Editing a minibinder against a Bifidobacterium transcriptional regulator

The starting design is a minibinder of two helices joined by a loop, lying against a largely helical surface of a winged helix-turn-helix transcriptional regulator from Bifidobacterium. All structures and changes in binding described here are computed, and none is measured.

Target: MRKTVIRRGEPPIISEILSALSDPTRREILESLRERSMSAGEISSMLQMKPSAVSYHLSYLYDSGLICRMRQENRLIYRLNLTAIDELIVYFVNLSKNDGTQSHDFSEKKE

Starting design: DEEEEEEEERRKLRERFIEKVLKLLFEFKEPNGNLSPSEWEELSKSISRLYKEYLKKVKKIESQ

This is the structural model for those sequences.
């Protein structure tokens, strides 16, 4: 896992995460995945969406880092990427704590 | 089984915390993910408040 920071201590995912959250359909998908993991077919059925539209939004969310996927049987199962959300939370918490934002260390540097 | 119940409580607390954070983030409808400086500050303060509340609940579970 090369969660290597391209910028100084800020994951590049924050603006991508916010952009991904700007679409109401992707927000619905995220709410569903917050409750349980699902395949693309399950998401299509639950939200009554065309498979191609679901696939597009899942790719967008995956590229932003907000969801993970794993292969189970012959299907991809998606779930919320809680690690990425934790990193987002820590980033904002540290911003509110640091009045100076000097040599601020992100709360977690993992590889 | 006590460890299992404690883990379940922690998991539920984290799930509810994540839910609150996501709902807060959903209020910022920026198409390109750009927030004004004041929006960044408000988001940071709100997330920090939710995080502090979450940590208090976790510490209650762990400090018994």
């Amino acid at each position: 896992m090369r969660k290597t920071v391209i910028r100084r201590g800020e994951p590049p995912i924050i603006s991508e995460i916010l952009s991904a959250l700007s679409d109401p359909t992707r927000r619905e998908i995220l709410e569903s995945l917050r409750e349980r993991s699902m395949s693309a077919g399950e998401i299509s059925s639950m939200l009554q969406m065309k498979p191609s539209a679901v696939s597009y939004h899942l790719s967008y969310l995956y590229d932003s880092g907000l969801i993970c996927r794993m292969r189970q049987e012959n299907r991809l199962i998606y779930r919320l990427n809680l690690t990425a959300i934790d990193e987002l939370i820590v980033y904002f918490v540290n911003l509110s704590k640091n009045d100076g934002t000097q040599s601020h260390d992100f709360s977690e540097k993992k590889e | 089984d006590e460890e299992e119940e404690e883990e379940e409580e922690r998991r539920k607390l984290r799930e509810r915390f994540i839910e609150k954070v996501l709902k807060l983030l959903f209020e910022f409808k920026e198409p390109n993910g750009n927030l004004s400086p004041s929006e960044w500050e408000e988001l940071s303060k709100s997330i920090s408040r939710l995080y502090k509340e979450y940590l208090k609940k976790v510490k209650k579970i762990e400090s018994q």

On the binder's first helix, Phe17, Ile18, Val21, Leu22, Leu25 and Phe26 cover a hydrophobic stretch of the target that includes Leu21, Leu80, Ile85 and Ile89. Binder Arg14 and Glu19 form salt bridges with target Asp86 and Arg34, respectively. On the second helix, Trp40, Leu43, Ser44 and Ile47 gather around target Phe92, and Ser48 hydrogen-bonds to target Ser96. Edits are always to the binder, and each design is built from and compared with the current lead, initially the starting design.

Does changing leucine 22 to tyrosine disrupt the binder's association with the target?

Result: Yes, association is predicted to suffer, and the edit is dropped. Leu22, on the first helix, rests against target Leu80, whereas the tyrosine version has no reliable pose. A larger ring with a polar tip may fit this nonpolar spot poorly.

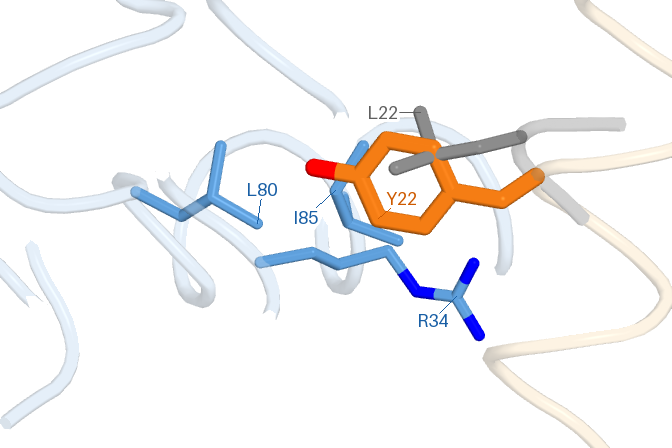
Leucine 22 to tyrosine near target Arg34, Leu80 and Ile85, with the old side chain gray, the new one orange and target residues blue. Here and below, any dashes link polar atoms that lie close in one sampled model; the text counts only contacts that most of the models share.

Does the design with glutamate 19 to lysine and lysine 29 to phenylalanine show enhanced affinity over the current lead?

Result: Yes, predicted affinity is enhanced, and both edits enter the lead. Lys29, at the end of the first helix, only grazes target Arg27. Phe29 settles against target Leu18 and Leu21 and makes a backbone hydrogen bond to Arg27. Lys19 still touches target Arg34, but replaces a salt bridge with a pairing of like charges. The new hydrophobic contact plausibly outweighs that cost, though the edits are not tested separately.

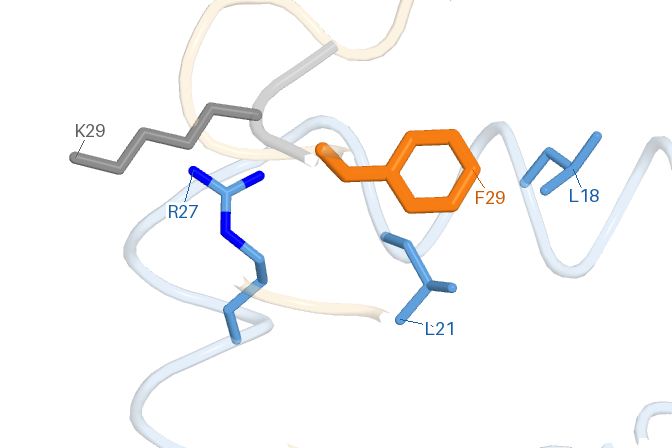
Lysine 29 to phenylalanine beside target Leu18, Leu21 and Arg27, with the old binder superimposed on the new pose.

Weaker or stronger: the binder with tryptophan 40 to leucine?

Result: Much stronger, by prediction, and this becomes the current lead. Trp40, early in the second helix, contacts target Leu18, Phe92 and Phe106. Leu40 keeps Phe92 and picks up Leu95, while binder Ser44 gains contact with Phe92 and binder Phe29 with target Ser22 and Arg27. The smaller hydrophobic side chain may let its neighbours seat more closely.

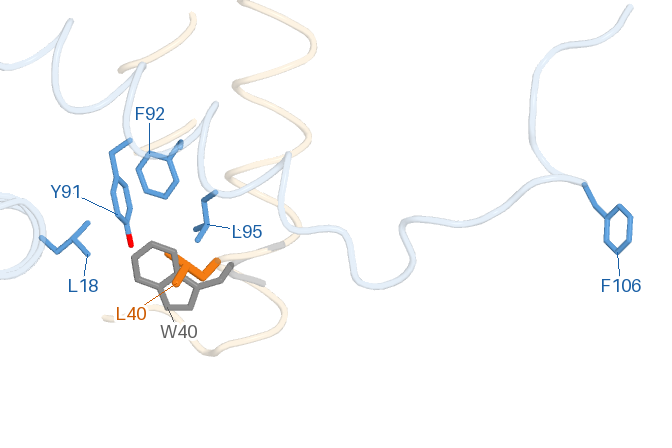
Tryptophan 40 to leucine among target Leu18, Tyr91, Phe92, Leu95 and Phe106.

How would you describe the impact of lysine 19 to glycine on binding?

Result: Negative, the prediction says, so Lys19 stays. Glycine removes the like charge beside target Arg34, but also nearly all contact with it. That lost packing, along with glycine's tendency to loosen a helix, may cost more than the relief of repulsion gains.

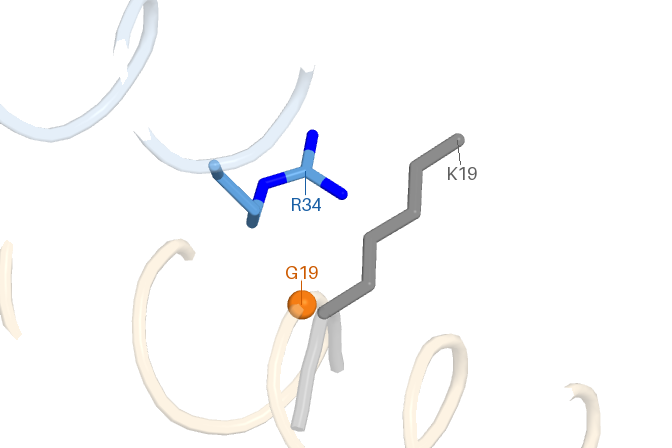
Lysine 19 to glycine next to target Arg34.

Do glutamate 30 to aspartate and serine 48 to asparagine together disrupt association?

Result: Yes, severe disruption is predicted, and neither edit is kept. In the lead, loop residue Glu30 just brushes target Arg27, and Ser48 hydrogen-bonds to target Ser96. The edited binder has no dependable pose. Asparagine may be too large for its place, or the shorter aspartate may alter the loop, and this pair cannot tell us which.

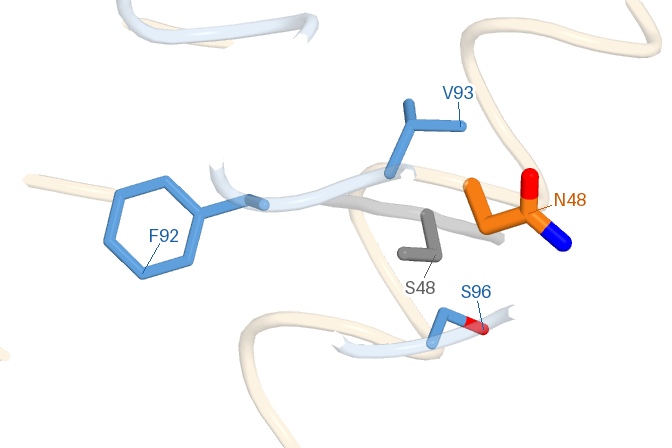
Serine 48 to asparagine near target Phe92, Val93 and Ser96.

Does the design with phenylalanine 29 to arginine and glycine 33 to leucine show enhanced affinity?

Result: No, predicted affinity is greatly diminished, and the lead stands. Phe29 covers target Leu18, Leu21, Ser22 and Arg27, while Gly33 in the loop lightly touches Ser22. No trustworthy pose emerges after the edits. Arginine would bring positive charge to the target's leucines and Arg27, and leucine could strain a turn suited to glycine, so either may contribute.

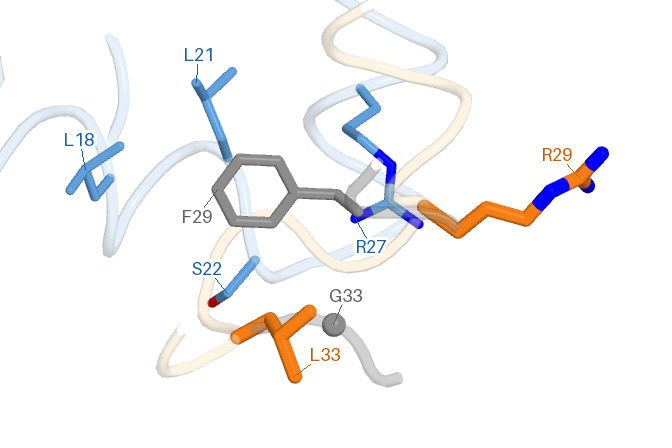
Phenylalanine 29 to arginine and glycine 33 to leucine, overlaid on the earlier pose, with target Leu18, Leu21, Ser22 and Arg27.

Weaker or stronger: the binder with phenylalanine 29 to valine and serine 44 to alanine?

Result: Stronger in the prediction, and both edits are carried forward. Val29 gives up target Ser22 and Arg27 but holds Leu18 and Leu21, and binder Phe26 and Leu35 gain contact with these leucines. Ser44 hydrogen-bonds to the target backbone at Phe92 and Ser96, whereas Ala44 simply nestles against Phe92, Leu95 and Ser96. Compact nonpolar side chains seem to suit both places, although the credit cannot be divided.

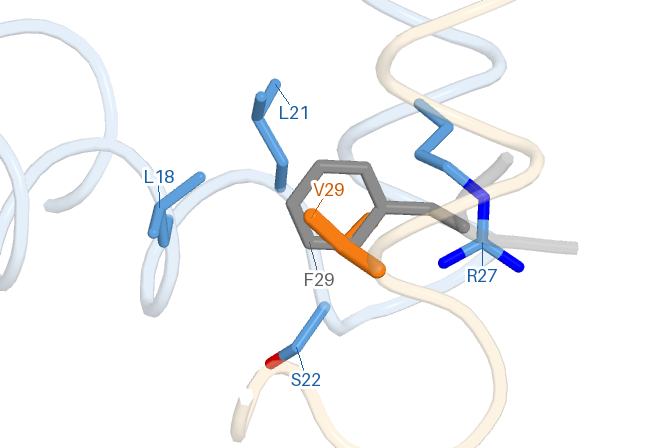
Phenylalanine 29 to valine beside target Leu18, Leu21, Ser22 and Arg27.

How would you describe the impact of serine 48 to alanine on binding?

Result: Negligible, as computed, and the lead keeps serine. Alanine trades the hydrogen bond to target Ser96 for contact with target Val93. That bond thus appears replaceable, at least by another small side chain.

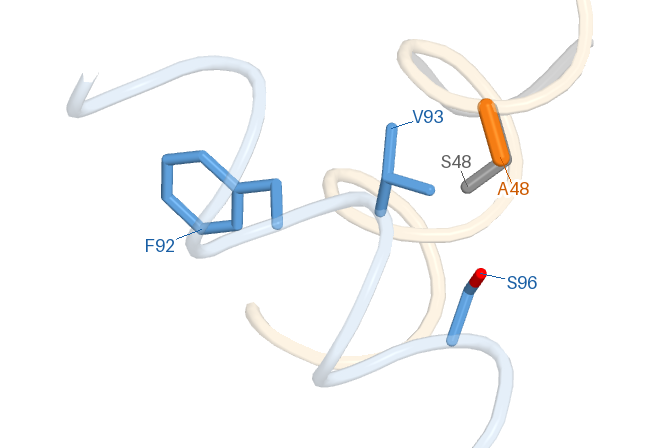
Serine 48 to alanine near target Phe92, Val93 and Ser96.

Does changing leucine 55 to lysine disrupt association?

Result: No, predicted association is essentially unaffected, and the edit is not adopted. Neither side chain at this position on the second helix makes lasting contact with the target, which probably explains why the added charge matters so little.

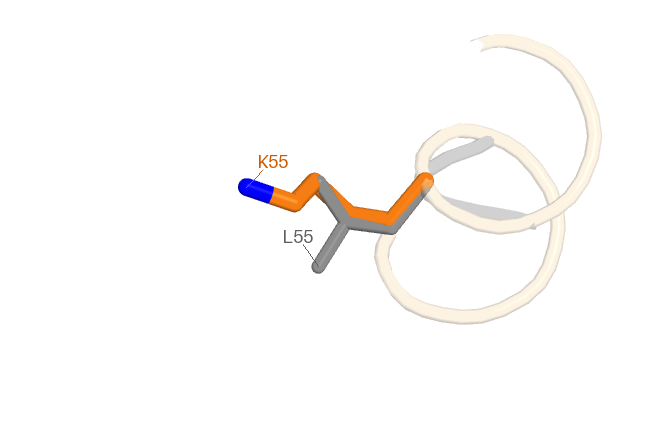
Leucine 55 to lysine, with the old binder superimposed on the new pose and no target residue near enough to draw.

Does the design with alanine 44 to leucine and serine 48 to glutamate show enhanced affinity?

Result: No, computed affinity falls sharply, and both edits are discarded. Ala44 and Ser48 lie a helical turn apart, facing the target helix that carries Phe92 and Ser96. With both enlarged, no convincing pose is found. Crowding between the helices is a reasonable guess, but neither edit can be singled out.

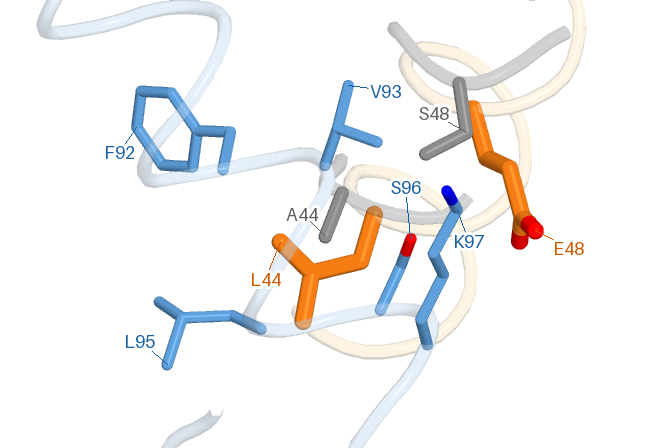
Alanine 44 to leucine and serine 48 to glutamate facing target Phe92, Val93, Leu95, Ser96 and Lys97.

Weaker or stronger: the binder with arginine 14 to histidine and glutamate 41 to isoleucine?

Result: Neither, according to the prediction, so the lead is unchanged. His14 loses arginine's salt bridge to target Asp86 and scarcely reaches it. On the second helix, Glu41 has no persistent target contact, while Ile41 meets target Leu95 and Asp99. A loss and a gain might cancel here, or both might be minor.

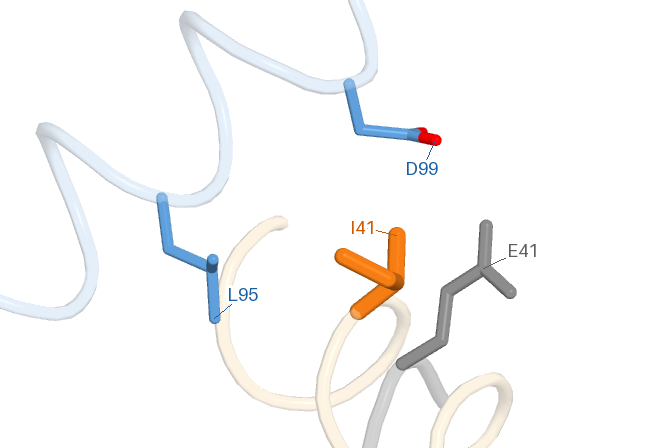
Glutamate 41 to isoleucine beside target Leu95 and Asp99.

How would you describe the impact of glutamate 30 to tryptophan on binding?

Result: Negative in the model, and Glu30 is retained. Glutamate only skims target Arg27, whereas tryptophan lies against both Pro24 and Arg27, and binder Phe26 gains a backbone hydrogen bond to Arg27. These added contacts do not explain the decline.

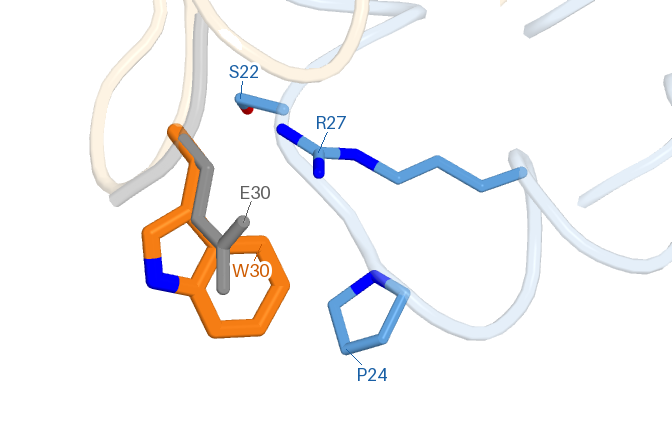
Glutamate 30 to tryptophan near target Ser22, Pro24 and Arg27.

Does changing phenylalanine 26 to methionine disrupt association?

Result: Yes, and the predicted loss is large, so Phe26 remains. Its ring sits against target Leu21, Arg27 and Leu30. Methionine keeps the latter two and reaches Glu31 but loses Leu21. Binder Leu25 also loses Leu21, and binder Tyr51 loses target Ile89, although contacts form with target Leu80 and Leu82. A flexible chain may not hold the binder in position as the rigid ring does.

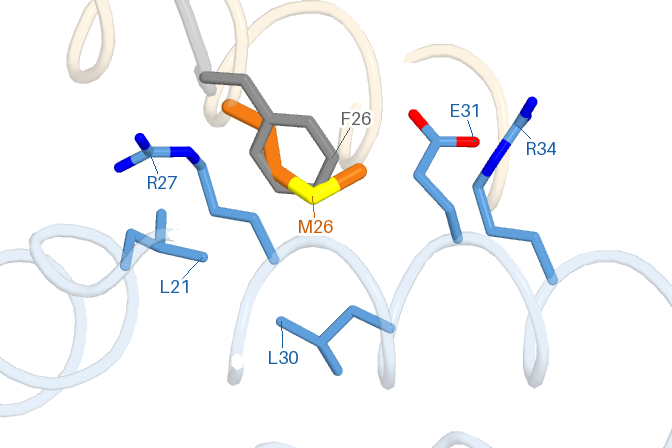
Phenylalanine 26 to methionine among target Leu21, Arg27, Leu30, Glu31 and Arg34.

Does the design with serine 63 to asparagine show enhanced affinity?

Result: No, predicted affinity is comparable, and the lead stays as it is. This position is at the far end of the second helix, where neither polar side chain engages the target consistently.

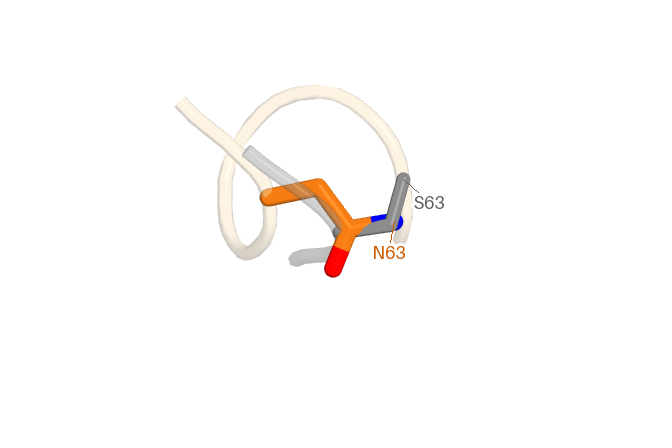
Serine 63 to asparagine, with no target residue within drawing range.

Weaker or stronger: the binder with alanine 44 to glutamine?

Result: Far weaker, as modelled, and Ala44 stays. Glutamine touches the same target residues, Phe92, Leu95 and Ser96, so no lost partner accounts for the drop. Since serine and alanine are accommodated here while the design containing leucine also fares badly, limited space is the likeliest cause.

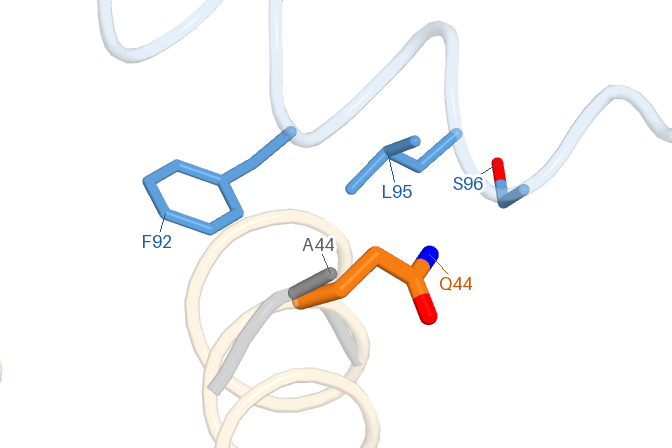
Alanine 44 to glutamine against target Phe92, Leu95 and Ser96.

How would you describe the impact of glutamate 41 to isoleucine, by itself, on binding?

Result: Most likely negligible, by prediction, and the edit is not kept. Isoleucine again reaches target Leu95 and Asp99, where glutamate has no stable contact. As this brings no clear benefit, the earlier pairing with His14 probably concealed no large cost from losing the Asp86 salt bridge.

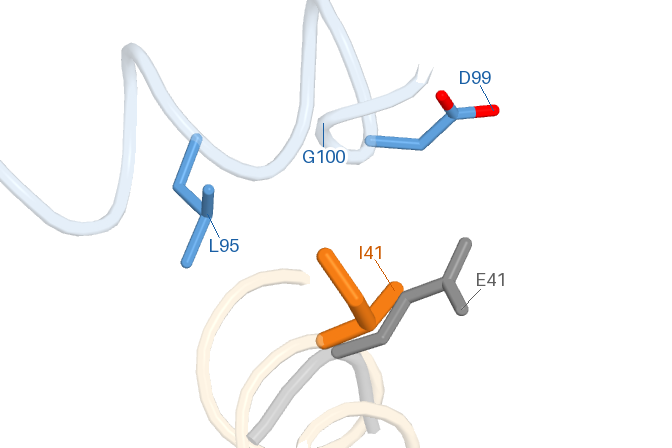
Glutamate 41 to isoleucine near target Leu95, Asp99 and Gly100.

Do arginine 14 to glutamine and glycine 33 to methionine together disrupt association?

Result: Yes, association is predicted to weaken, and the lead holds. Gln14 loses the salt bridge to target Asp86. Met33 presses on target Ser22, where glycine only brushes Leu18 and Ser22, and binder Glu30 gains a salt bridge to target Arg27. Because histidine is tolerated at 14 and both designs replacing Gly33 decline, suspicion falls on the loop edit, though it is never isolated.

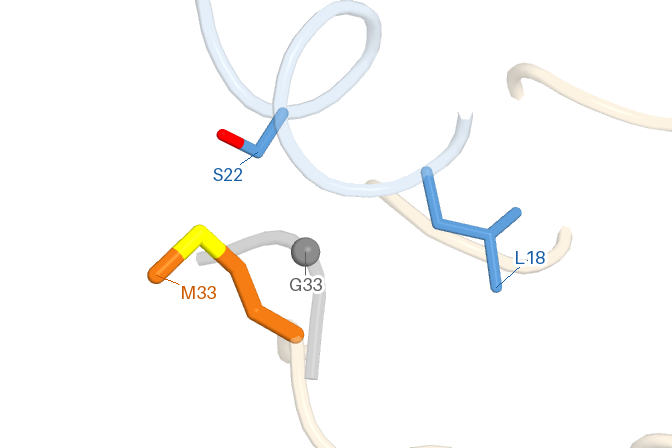
Glycine 33 to methionine beside target Leu18 and Ser22.

The best design overall carries glutamate 19 to lysine, lysine 29 to valine, tryptophan 40 to leucine and serine 44 to alanine. It is predicted to bind far better than the starting design, with a confidently modelled interface.

Final design: DEEEEEEEERRKLRERFIKKVLKLLFEFVEPNGNLSPSELEELAKSISRLYKEYLKKVKKIESQ

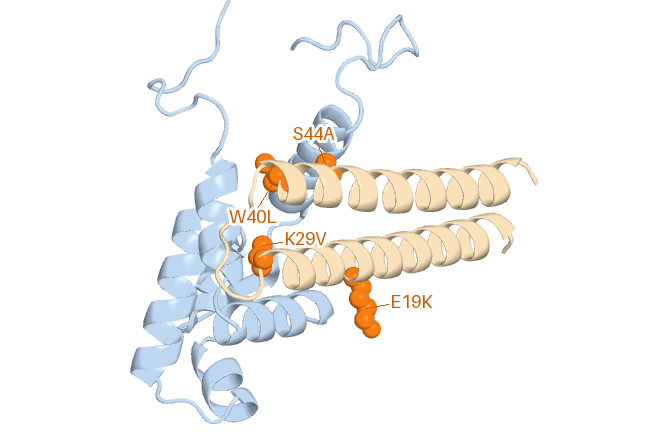
The whole final complex, with the target pale blue, the binder pale orange and side chains that differ from the start as orange spheres.

The predictions favor a closely fitted hydrophobic face on both binder helices. On the first, they favor leucine over tyrosine at 22, phenylalanine at 26 against target Leu21, Arg27 and Leu30, and a nonpolar residue such as valine at 29 against target Leu18 and Leu21. On the second, they favor leucine over tryptophan at 40, alanine at 44 against target Phe92, and serine or alanine at 48. Binder Phe17, Ile18, Val21, Leu25, Leu35, Leu43, Ile47 and Tyr51 complete the hydrophobic face but are untested. Positions 14, 41, 55 and 63 appear more forgiving.

The predictions argue against bulk at 44, methionine at 26, glycine at 19 and tryptophan at 30. On evidence from paired edits only, they also discourage arginine at 29, larger residues at 48 and replacing Gly33. Overall, they favor side chains sized to the space available over those that merely add contacts.